Client: My target is the BRCT domain of DNA ligase from Leptospira borgpetersenii serovar Hardjo-bovis: SDQQPFAGQSWCVTGSFENFQPRDKAMDLVVYYGGRKVSAVSSKTTHLLAGPGAGSKLEKANELGIVVYNEKQFLDLLKSLKINFKNTI

My starting design is a 90-residue minibinder: QSISFEEYKKRIYRKYTKKAKKLAKSIKNPDVIKLLFSLAIAVLEVDPPDELIVDDDEIRGLTKKEKRVVRRFLRRAKRRLRRFLRRNRQ

Computed backbone of the complex, before any changes:
């Protein structure tokens, strides 16, 4: 069966990443697996992927209680979901 | 006669999308153009307007002139949204 592990989730991305250059590649994975990419941290945002250099969006996410992932946590999540993104390029 | 804030955001989105398309004809840096379109889309997502923000890493590599374009775009969009809410919430 097709997996949609990000169904119902709306992700925003900010900061820099070692494994996602450009950083939107991380959001492409979220969208491919059933999620939505959003451009703002708002009440409509469920998750923030935040790398080094994150600023006001990270502060806003913490204020709103939005789930925050750093890059290692996101990679661990992908591994737990058995998503091998390096072979899907 | 009065429209909802959600409908007003759609008007601002369309206005700023057209502005970004016009700027795309003269600005050669695609990062600036991508950012302007992203900000126009973000207008649809925010409530209150203070959620409309740009992080430092998004503008760090831009020239002073390019940063001015992005900041003006953001400031003006945010101001329009705030003004609408003041007029229509009493």
């Amino acid at each position: 069966s097709d997996q949609q592990p990000f169904a119902g989730q709306s992700w925003c991305v900010t900061g820099s990443f070692e494994n996602f250059q450009p950083r939107d590649k991380a959001m492409d994975l979220v969208v491919y697996y059933g999620g939505r990419k959003v451009s703002a941290v708002s009440s409509k945002t469920t998750h923030l992927l935040a790398g080094p250099g994150a600023g006001s969006k990270l502060e806003k996410a913490n204020e709103l209680g939005i789930v925050v992932y750093n890059e290692k946590q996101f990679l661990d999540l992908l591994k737990s979901l058995k998503i091998n993104f390096k072979n899907t390029i | 006669q009065s429209i909802s804030f959600e409908e007003y955001k759609k008007r601002i989105y369309r206005k700023y999308t057209k502005k970004a398309k016009k700027l795309a004809k003269s600005i050669k840096n695609p990062d600036v153009i991508k950012l302007l379109f992203s900000l126009a889309i973000a207008v649809l997502e925010v409530d209150p307007p203070d959620e409309l923000i740009v992080d430092d890493d998004e503008i760090r590599g831009l020239t002073k002139k390019e940063k001015r374009v992005v900041r003006r775009f953001l400031r003006r969009a945010k101001r329009r949204l705030r003004r609408f809410l003041r007029r229509n919430r009493q």

How does it sit on the target?

Consultant: The structures and outcomes here are computed, not measured, and real binding may differ. The binder docks through its second helix and the following loop. On the helix, A42 rests against target S39, while E45 lies against target V38 and S39, hydrogen-bonds to the backbone of S39 and A40, and uses its own backbone to bond with S42.

In the loop, E51 touches target S42 and K60, and I53 leans on target S56 and K57. Binder D55 hydrogen-bonds to target T14 and the backbone of target S56 and K57. Binder D57 and E58 form salt bridges with target R23, and E58 also pairs with target K57.

Client: Does D47E+D57S+E58D reduce the binder's affinity for the target?

Consultant: No, predicted affinity rises greatly, and this candidate becomes the current lead. In the loop, E47 grazes target S43, S57 trades the salt bridge with target R23 for a hydrogen bond, and the shorter D58 still pairs with target R23 and K57. Elsewhere, binder K34 gains a salt bridge with target D24, and binder R60 a hydrogen bond to target S16. Less crowding of acids may help, but no substitution can be credited alone.

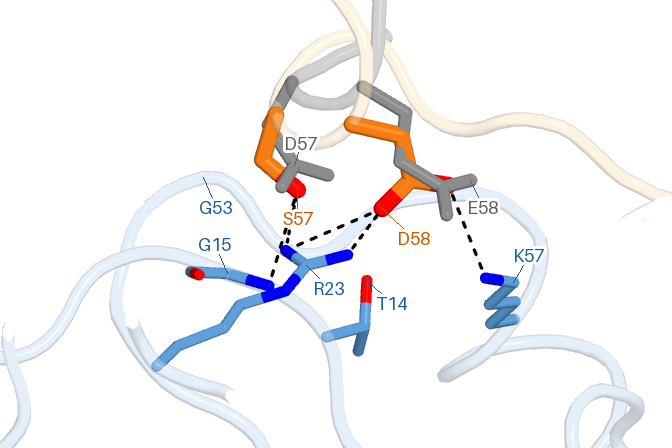
D57S and E58D near target T14, G15, R23 and K57, with old side chains gray, new ones orange and target residues blue. Dashes in these pictures mark polar contacts in a single prediction; the text follows the consensus of the predictions, so the two can differ.

Client: Should E45R+E51D+D58L be considered a downgrade from the current lead?

Consultant: Yes, a large predicted downgrade. The candidate has no reliable placement, so its contacts are unknown. Leucine cannot replace the salt bridges of binder D58, and arginine probably suits the target backbone around S39 less well than E45 does, though the blame cannot be divided.

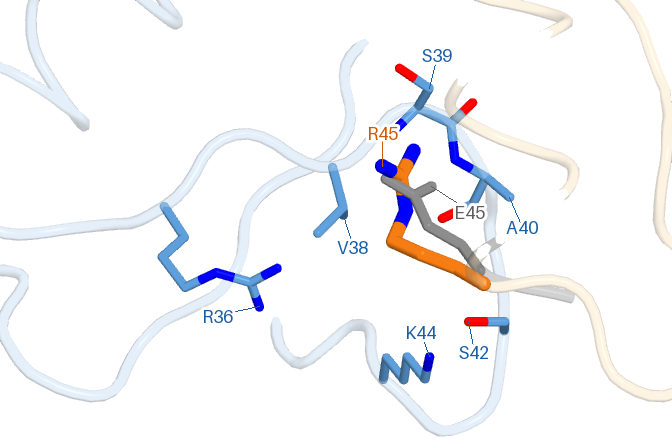
E45R overlaid on the earlier pose, near target V38, S39, A40 and S42.

Client: If D31Y+S38D were made, would you call the result a stronger or weaker binder?

Consultant: Stronger, by prediction, and both substitutions are carried forward. Both sit on the second helix. Position 31, previously without a steady partner, now hydrogen-bonds to target R23. Position 38 goes from brushing target S39 to a salt bridge with target K37, despite the like charge of target D24 nearby. Binder I41 also settles against target S39. These gains seem to outweigh the hydrogen bonds lost from binder D55 to target T14 and from binder S57 to target G15.

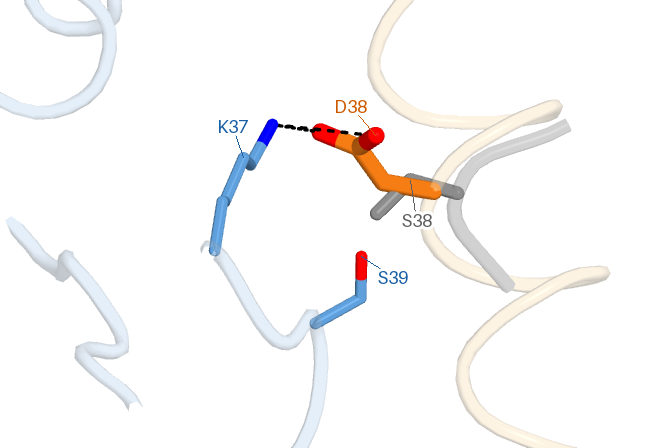
S38D beside target K37 and S39.

Client: Would A42N+E51L+I53Q be a stronger or a weaker candidate for binding?

Consultant: Much weaker, the prediction suggests, with no dependable docking. In the current lead, A42 fits against target S39 and A40, E51 against target S42 and K60, and I53 against target S56 and K57. A bulkier residue at 42, a lost charge at 51 or a polar group at 53 could each disturb that fit.

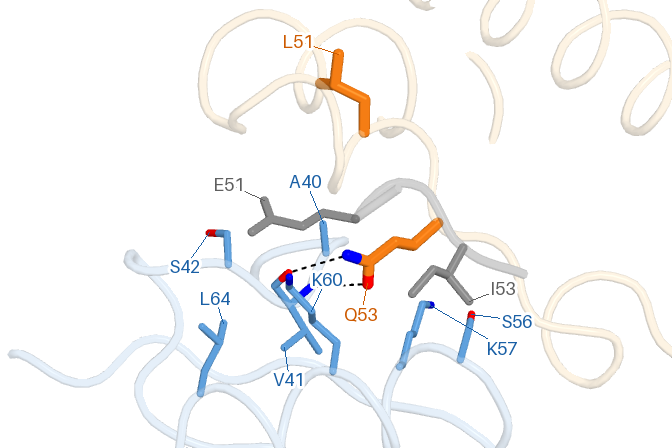
I53Q and E51L near target S42, S56, K57 and K60.

Client: Does Y31R+E45D reduce affinity?

Consultant: Yes, modelled affinity falls sharply. Binder R31 loses the tyrosine's hydrogen bond to target R23. Binder D45 keeps its backbone bond to target S42, but gives up the packing on V38 and S39 and the bonds to the backbone of S39 and A40. Aspartate has the same charge as glutamate but is one carbon shorter, so reach may matter here.

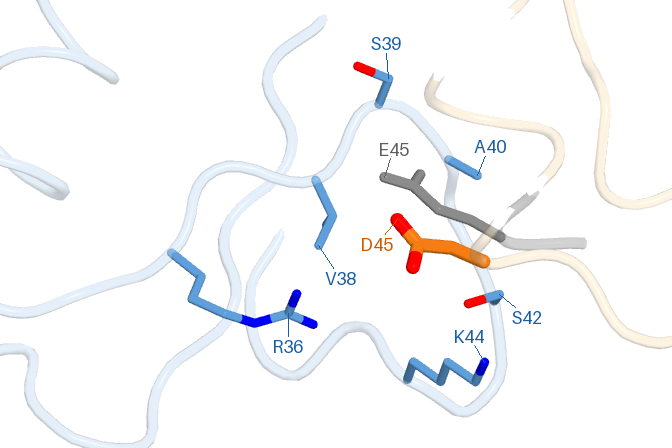
E45D beside target V38, S39, A40 and S42.

Client: Is K10R a downgrade from the current lead?

Consultant: No, it is predicted to be essentially a lateral move, and it is not kept. Neither lysine nor arginine at this first-helix position makes steady contact with the target, and the charge is unchanged.

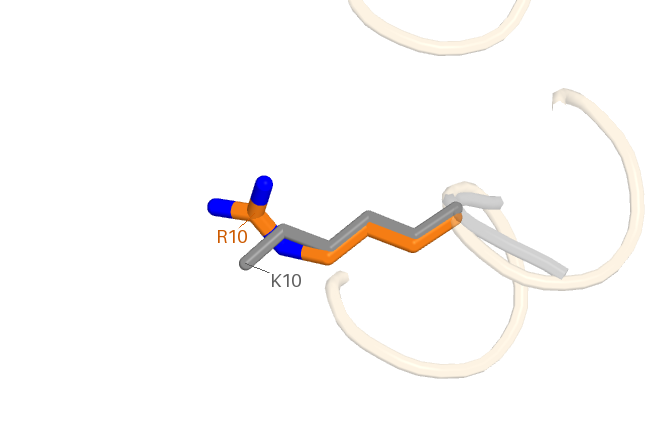
K10R, with no target residue close enough to draw.

Client: Would D38Y+D58E give a stronger or weaker binder?

Consultant: A far weaker one is expected, and no trustworthy pose emerges. Tyrosine removes the charge that pairs binder D38 with target K37. Glutamate lengthens binder D58, which in the current lead hydrogen-bonds to target T14 and the G15 backbone while pairing with target R23 and K57. Either change could be responsible.

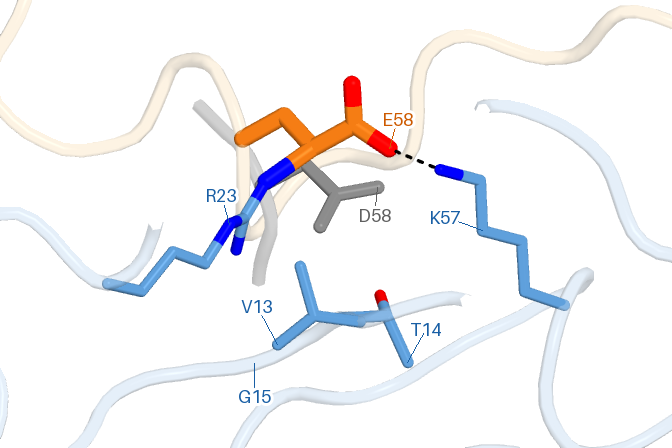
D58E among target T14, G15, R23 and K57.

Client: Would L35A+A42V+D58P be a stronger or a weaker candidate?

Consultant: Much weaker in the prediction, without a settled placement. Binder L35 only skims target R23, whereas A42 sits against target S39 and A40, where valine may be too bulky. Proline removes the charge of binder D58 and constrains the loop, another plausible cause.

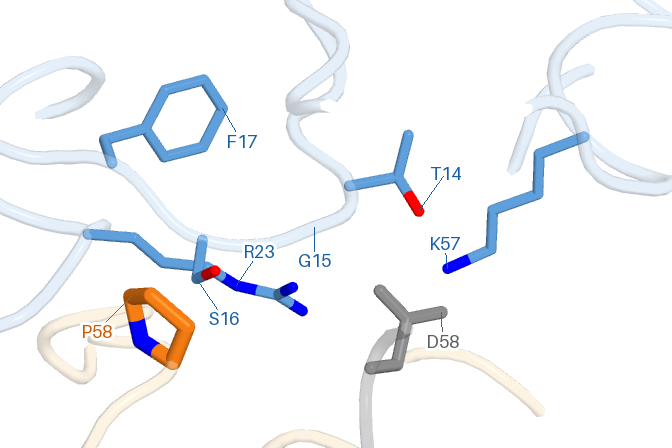
D58P overlaid on the earlier pose, near target T14, G15, R23 and K57.

Client: Does D55G lower affinity for the target?

Consultant: Yes, computed affinity drops steeply, and the docking becomes uncertain. Binder D55 nestles against target G55, S56 and K57 and hydrogen-bonds to the backbone of S56 and K57. Aspartate is well suited to exposed backbone NH groups at the start of a helix, which is probably its role here. Glycine has no side chain to offer and may also loosen the loop.

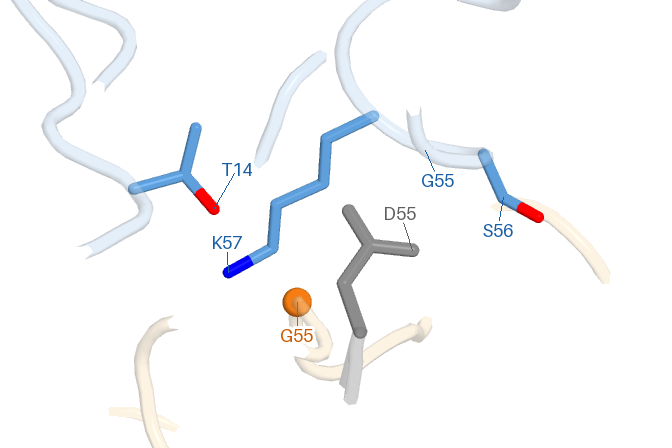
D55G overlaid on the earlier pose, near target T14, G55, S56 and K57.

Client: Should we regard I53V as a downgrade?

Consultant: Yes, a large one by prediction. Isoleucine in this loop position rests on target S56 and K57, while valine only grazes target S39, A40 and K57. Binder I41 and E45 also lose their packing on target S39, and new hydrogen bonds to target T14 and G15 do not compensate. Isoleucine's extra carbon seems to help seat both loop and helix.

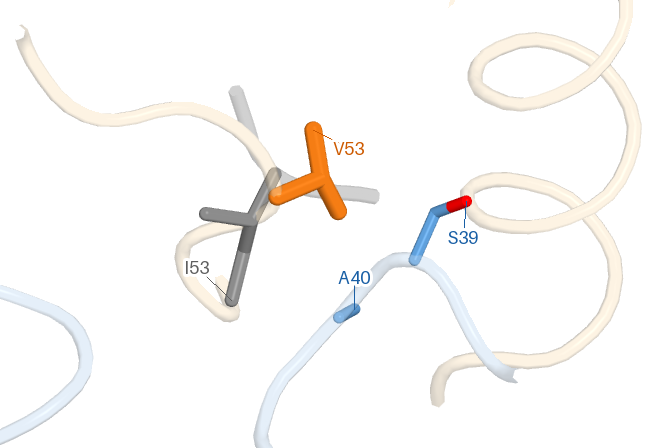
I53V near target S39 and A40, with the old binder overlaid on the new pose.

Client: With D50V, would you call the binder stronger or weaker?

Consultant: Far weaker, as modelled. Loop residue D50 forms a salt bridge with target K60, whereas valine finds no steady partner. The binder shifts, so that E51 pairs with target K60 and E45 with target R36, while binder I41 and A42 lose their packing on target S39. The original bridge may hold the binder in register.

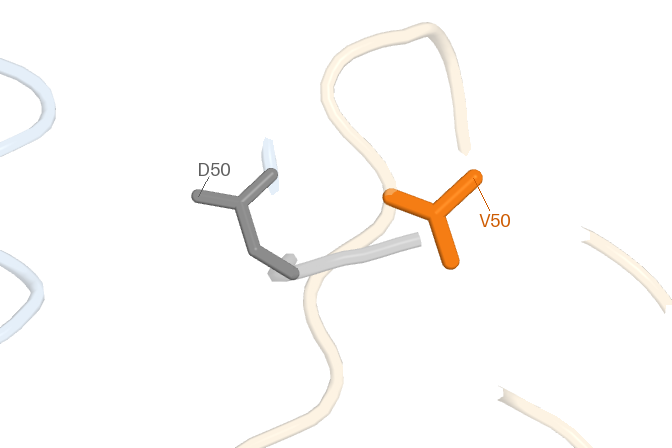
D50V with the old binder overlaid on the new pose and no target residue close enough to draw.

Client: Would D58K be a stronger or a weaker candidate for binding?

Consultant: Much weaker, the prediction indicates, with no convincing bound arrangement. Binder D58 pairs with the positive target residues R23 and K57, so lysine probably turns attraction into repulsion.

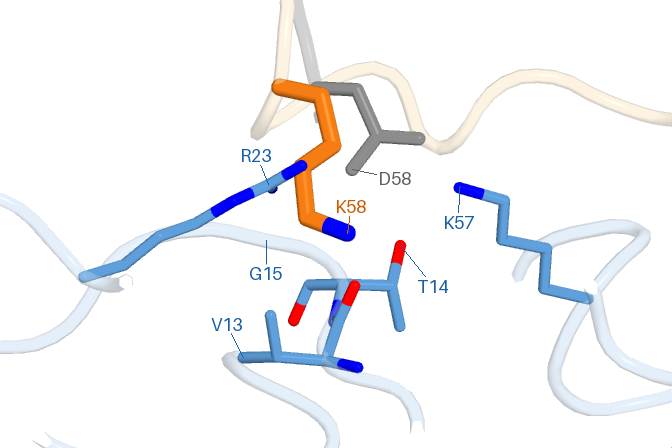
D58K overlaid on the earlier pose, near target T14, G15, R23 and K57.

Client: Does I41Q+D58E+T63S reduce affinity?

Consultant: Yes, predicted affinity decreases. Binder Q41 touches target S39 as isoleucine does, and loop position 63 has no steady contact either way. Binder E58 keeps the salt bridges and the bond to target T14, but loses the bond to the target G15 backbone. Binder E45 and E51 also lose contacts with target S42. The longer acid may fit less neatly, although it is not tested alone.

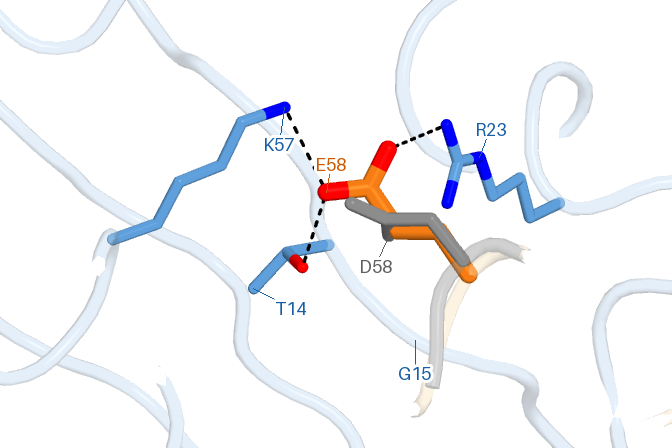
D58E beside target T14, G15, R23 and K57.

Client: Would Y31R+S57D count as a downgrade from the current lead?

Consultant: Yes, a large downgrade is expected. Binder D57 sits against target G15, which serine only brushes, but R31 loses the hydrogen bond to target R23, and binder D38 loses its bridge to target K37. Both candidates with Y31R fare badly, perhaps because arginine is unwelcome near target R23, but neither isolates it.

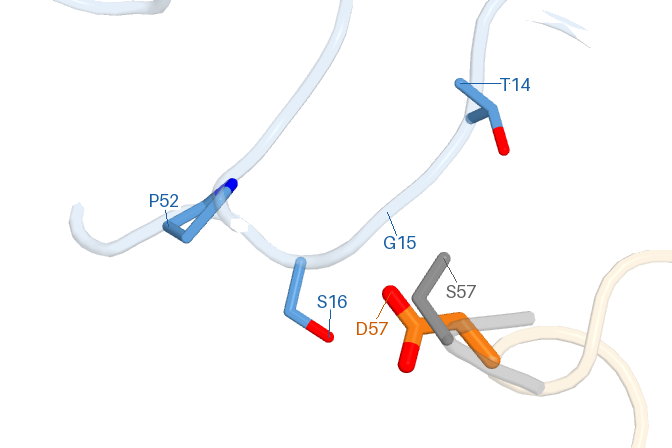
S57D near target T14, G15, S16 and P52.

Client: If V32A were made, would the binder be stronger or weaker?

Consultant: Stronger, according to the prediction, and it becomes the current lead. Neither residue at this second-helix position has a steady target contact. A like-charge approach between binder K9 and target K44 disappears, but that also happens in losing candidates, so the contacts do not explain the gain.

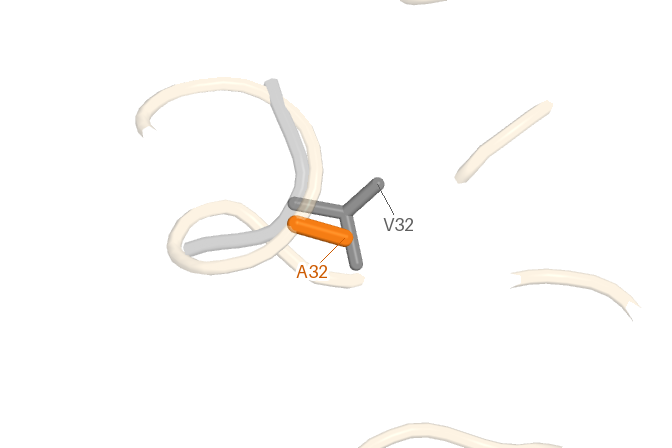
V32A, with no target residue near enough to show.

Client: Would K18R+S26K+I41Q make a stronger or a weaker candidate?

Consultant: Stronger, as computed, and all three substitutions join the current lead. Positions 18 and 26 on the first helix have no steady target contact before or after, and Q41 lies against target S39 just as I41 does. Glutamine may suit that polar neighbor, but the contacts show no clear cause.

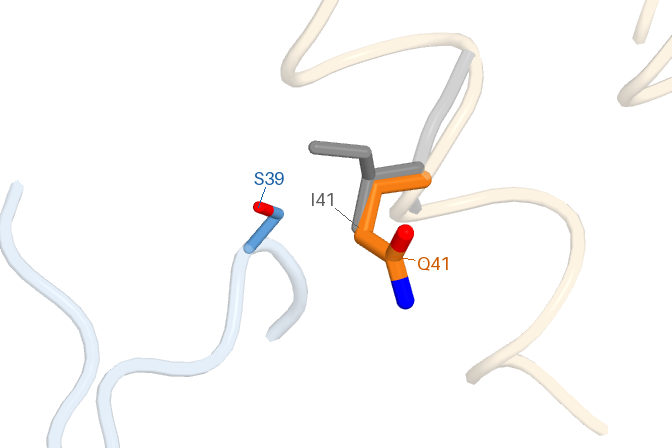
I41Q beside target S39.

Client: Does K10R+E51L reduce the binder's affinity?

Consultant: Yes, expected affinity falls a long way. Binder R10 has no steady target contact, and L51 still touches target S42 and K60. However, binder D50 loses its salt bridge with target K60, and binder L44 loses a backbone hydrogen bond to target K44. Since K10R alone is neutral in an earlier lead, suspicion falls on E51L.

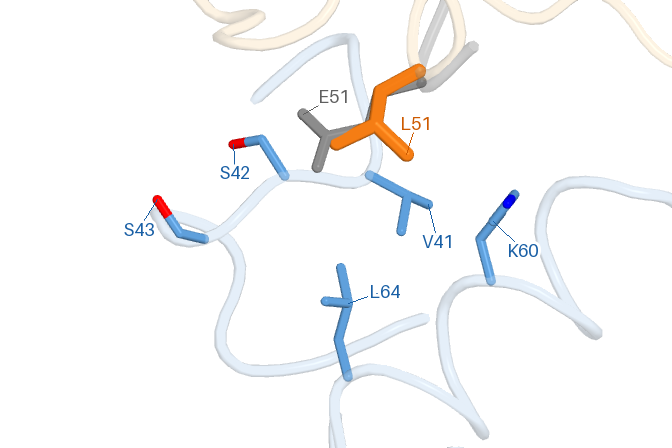
E51L near target S42, K60 and L64.

Client: Should Y8F+E51L+L74A be considered a downgrade?

Consultant: Yes, a predicted downgrade. Positions 8 and 74, on the first and third helices, have no steady target contact in either form. Here L51 loses the glutamate's contacts with target S42 and K60. Binder A42 also loses its packing on target A40, and the backbones of binder L44 and E45 lose their bonds to target K44 and S42.

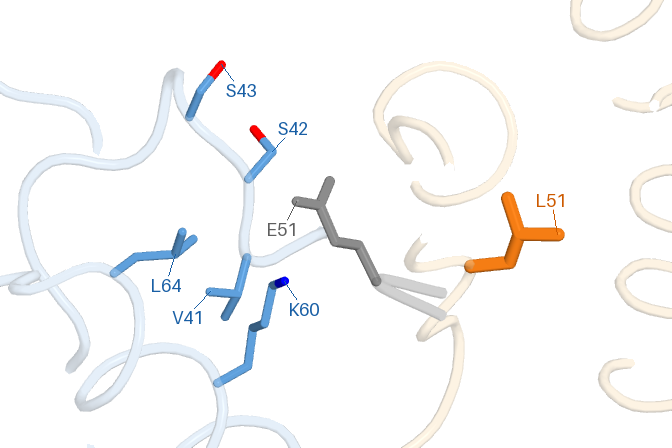
E51L with target V41, S42, S43, K60 and L64.

Client: With E51L alone, would you call the result stronger or weaker?

Consultant: Far weaker in the prediction. Leucine keeps the packing on target S42 and K60 and adds target L64, yet binder Y31, L44 and E45 lose hydrogen bonds to target R23, K44 and S42, respectively. Added nonpolar contact apparently cannot replace glutamate, whose charge near target K60 may help position the loop.

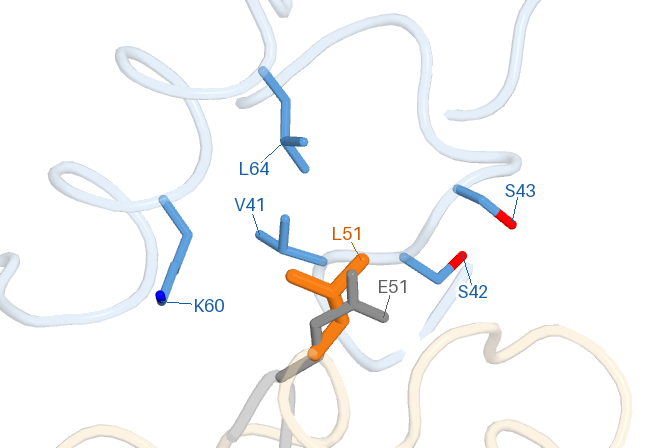
E51L alongside target S42, S43, K60 and L64.

Client: Which design comes out best overall?

Consultant: The one carrying K18R+S26K+D31Y+V32A+S38D+I41Q+D47E+D57S+E58D. It is predicted to bind far better than the start, with a confidently modelled interface. Its sequence is: QSISFEEYKKRIYRKYTRKAKKLAKKIKNPYAIKLLFDLAQAVLEVEPPDELIVDDSDIRGLTKKEKRVVRRFLRRAKRRLRRFLRRNRQ

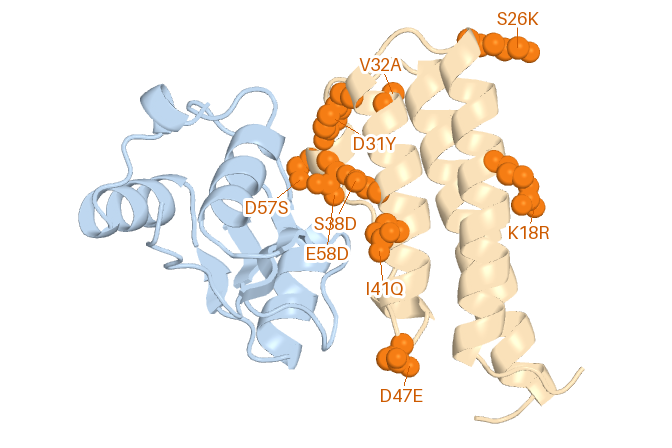
The whole final complex, with the target pale blue, the binder pale orange and side chains that differ from the start as orange spheres.

Client: What does this target want from a binder?

Consultant: The predictions favor an acidic loop fitted to the target's positive side chains and exposed backbone. Single substitutions support D58 at target R23 and K57, D55 at the backbone of target S56 and K57, D50 and E51 near target K60, and isoleucine at 53 against target S56 and K57.

On the second helix, the evidence for the contacting residues comes from combined substitutions and is less certain. It favors the long acid E45 reaching the backbone of target S39 and A40, a small A42 beside it, D38 pairing with target K37, and Y31 hydrogen-bonding to target R23. Position 41 accepts glutamine or isoleucine.

The predictions argue against removing or reversing the charges at binder positions 50, 51, 55 and 58, or shrinking I53, and more tentatively against shortening E45, lengthening D58 or placing arginine at 31. More acid is not automatically better, since the favored designs have serine at binder position 57. Each acid seems to need the position and length that let it meet its partner.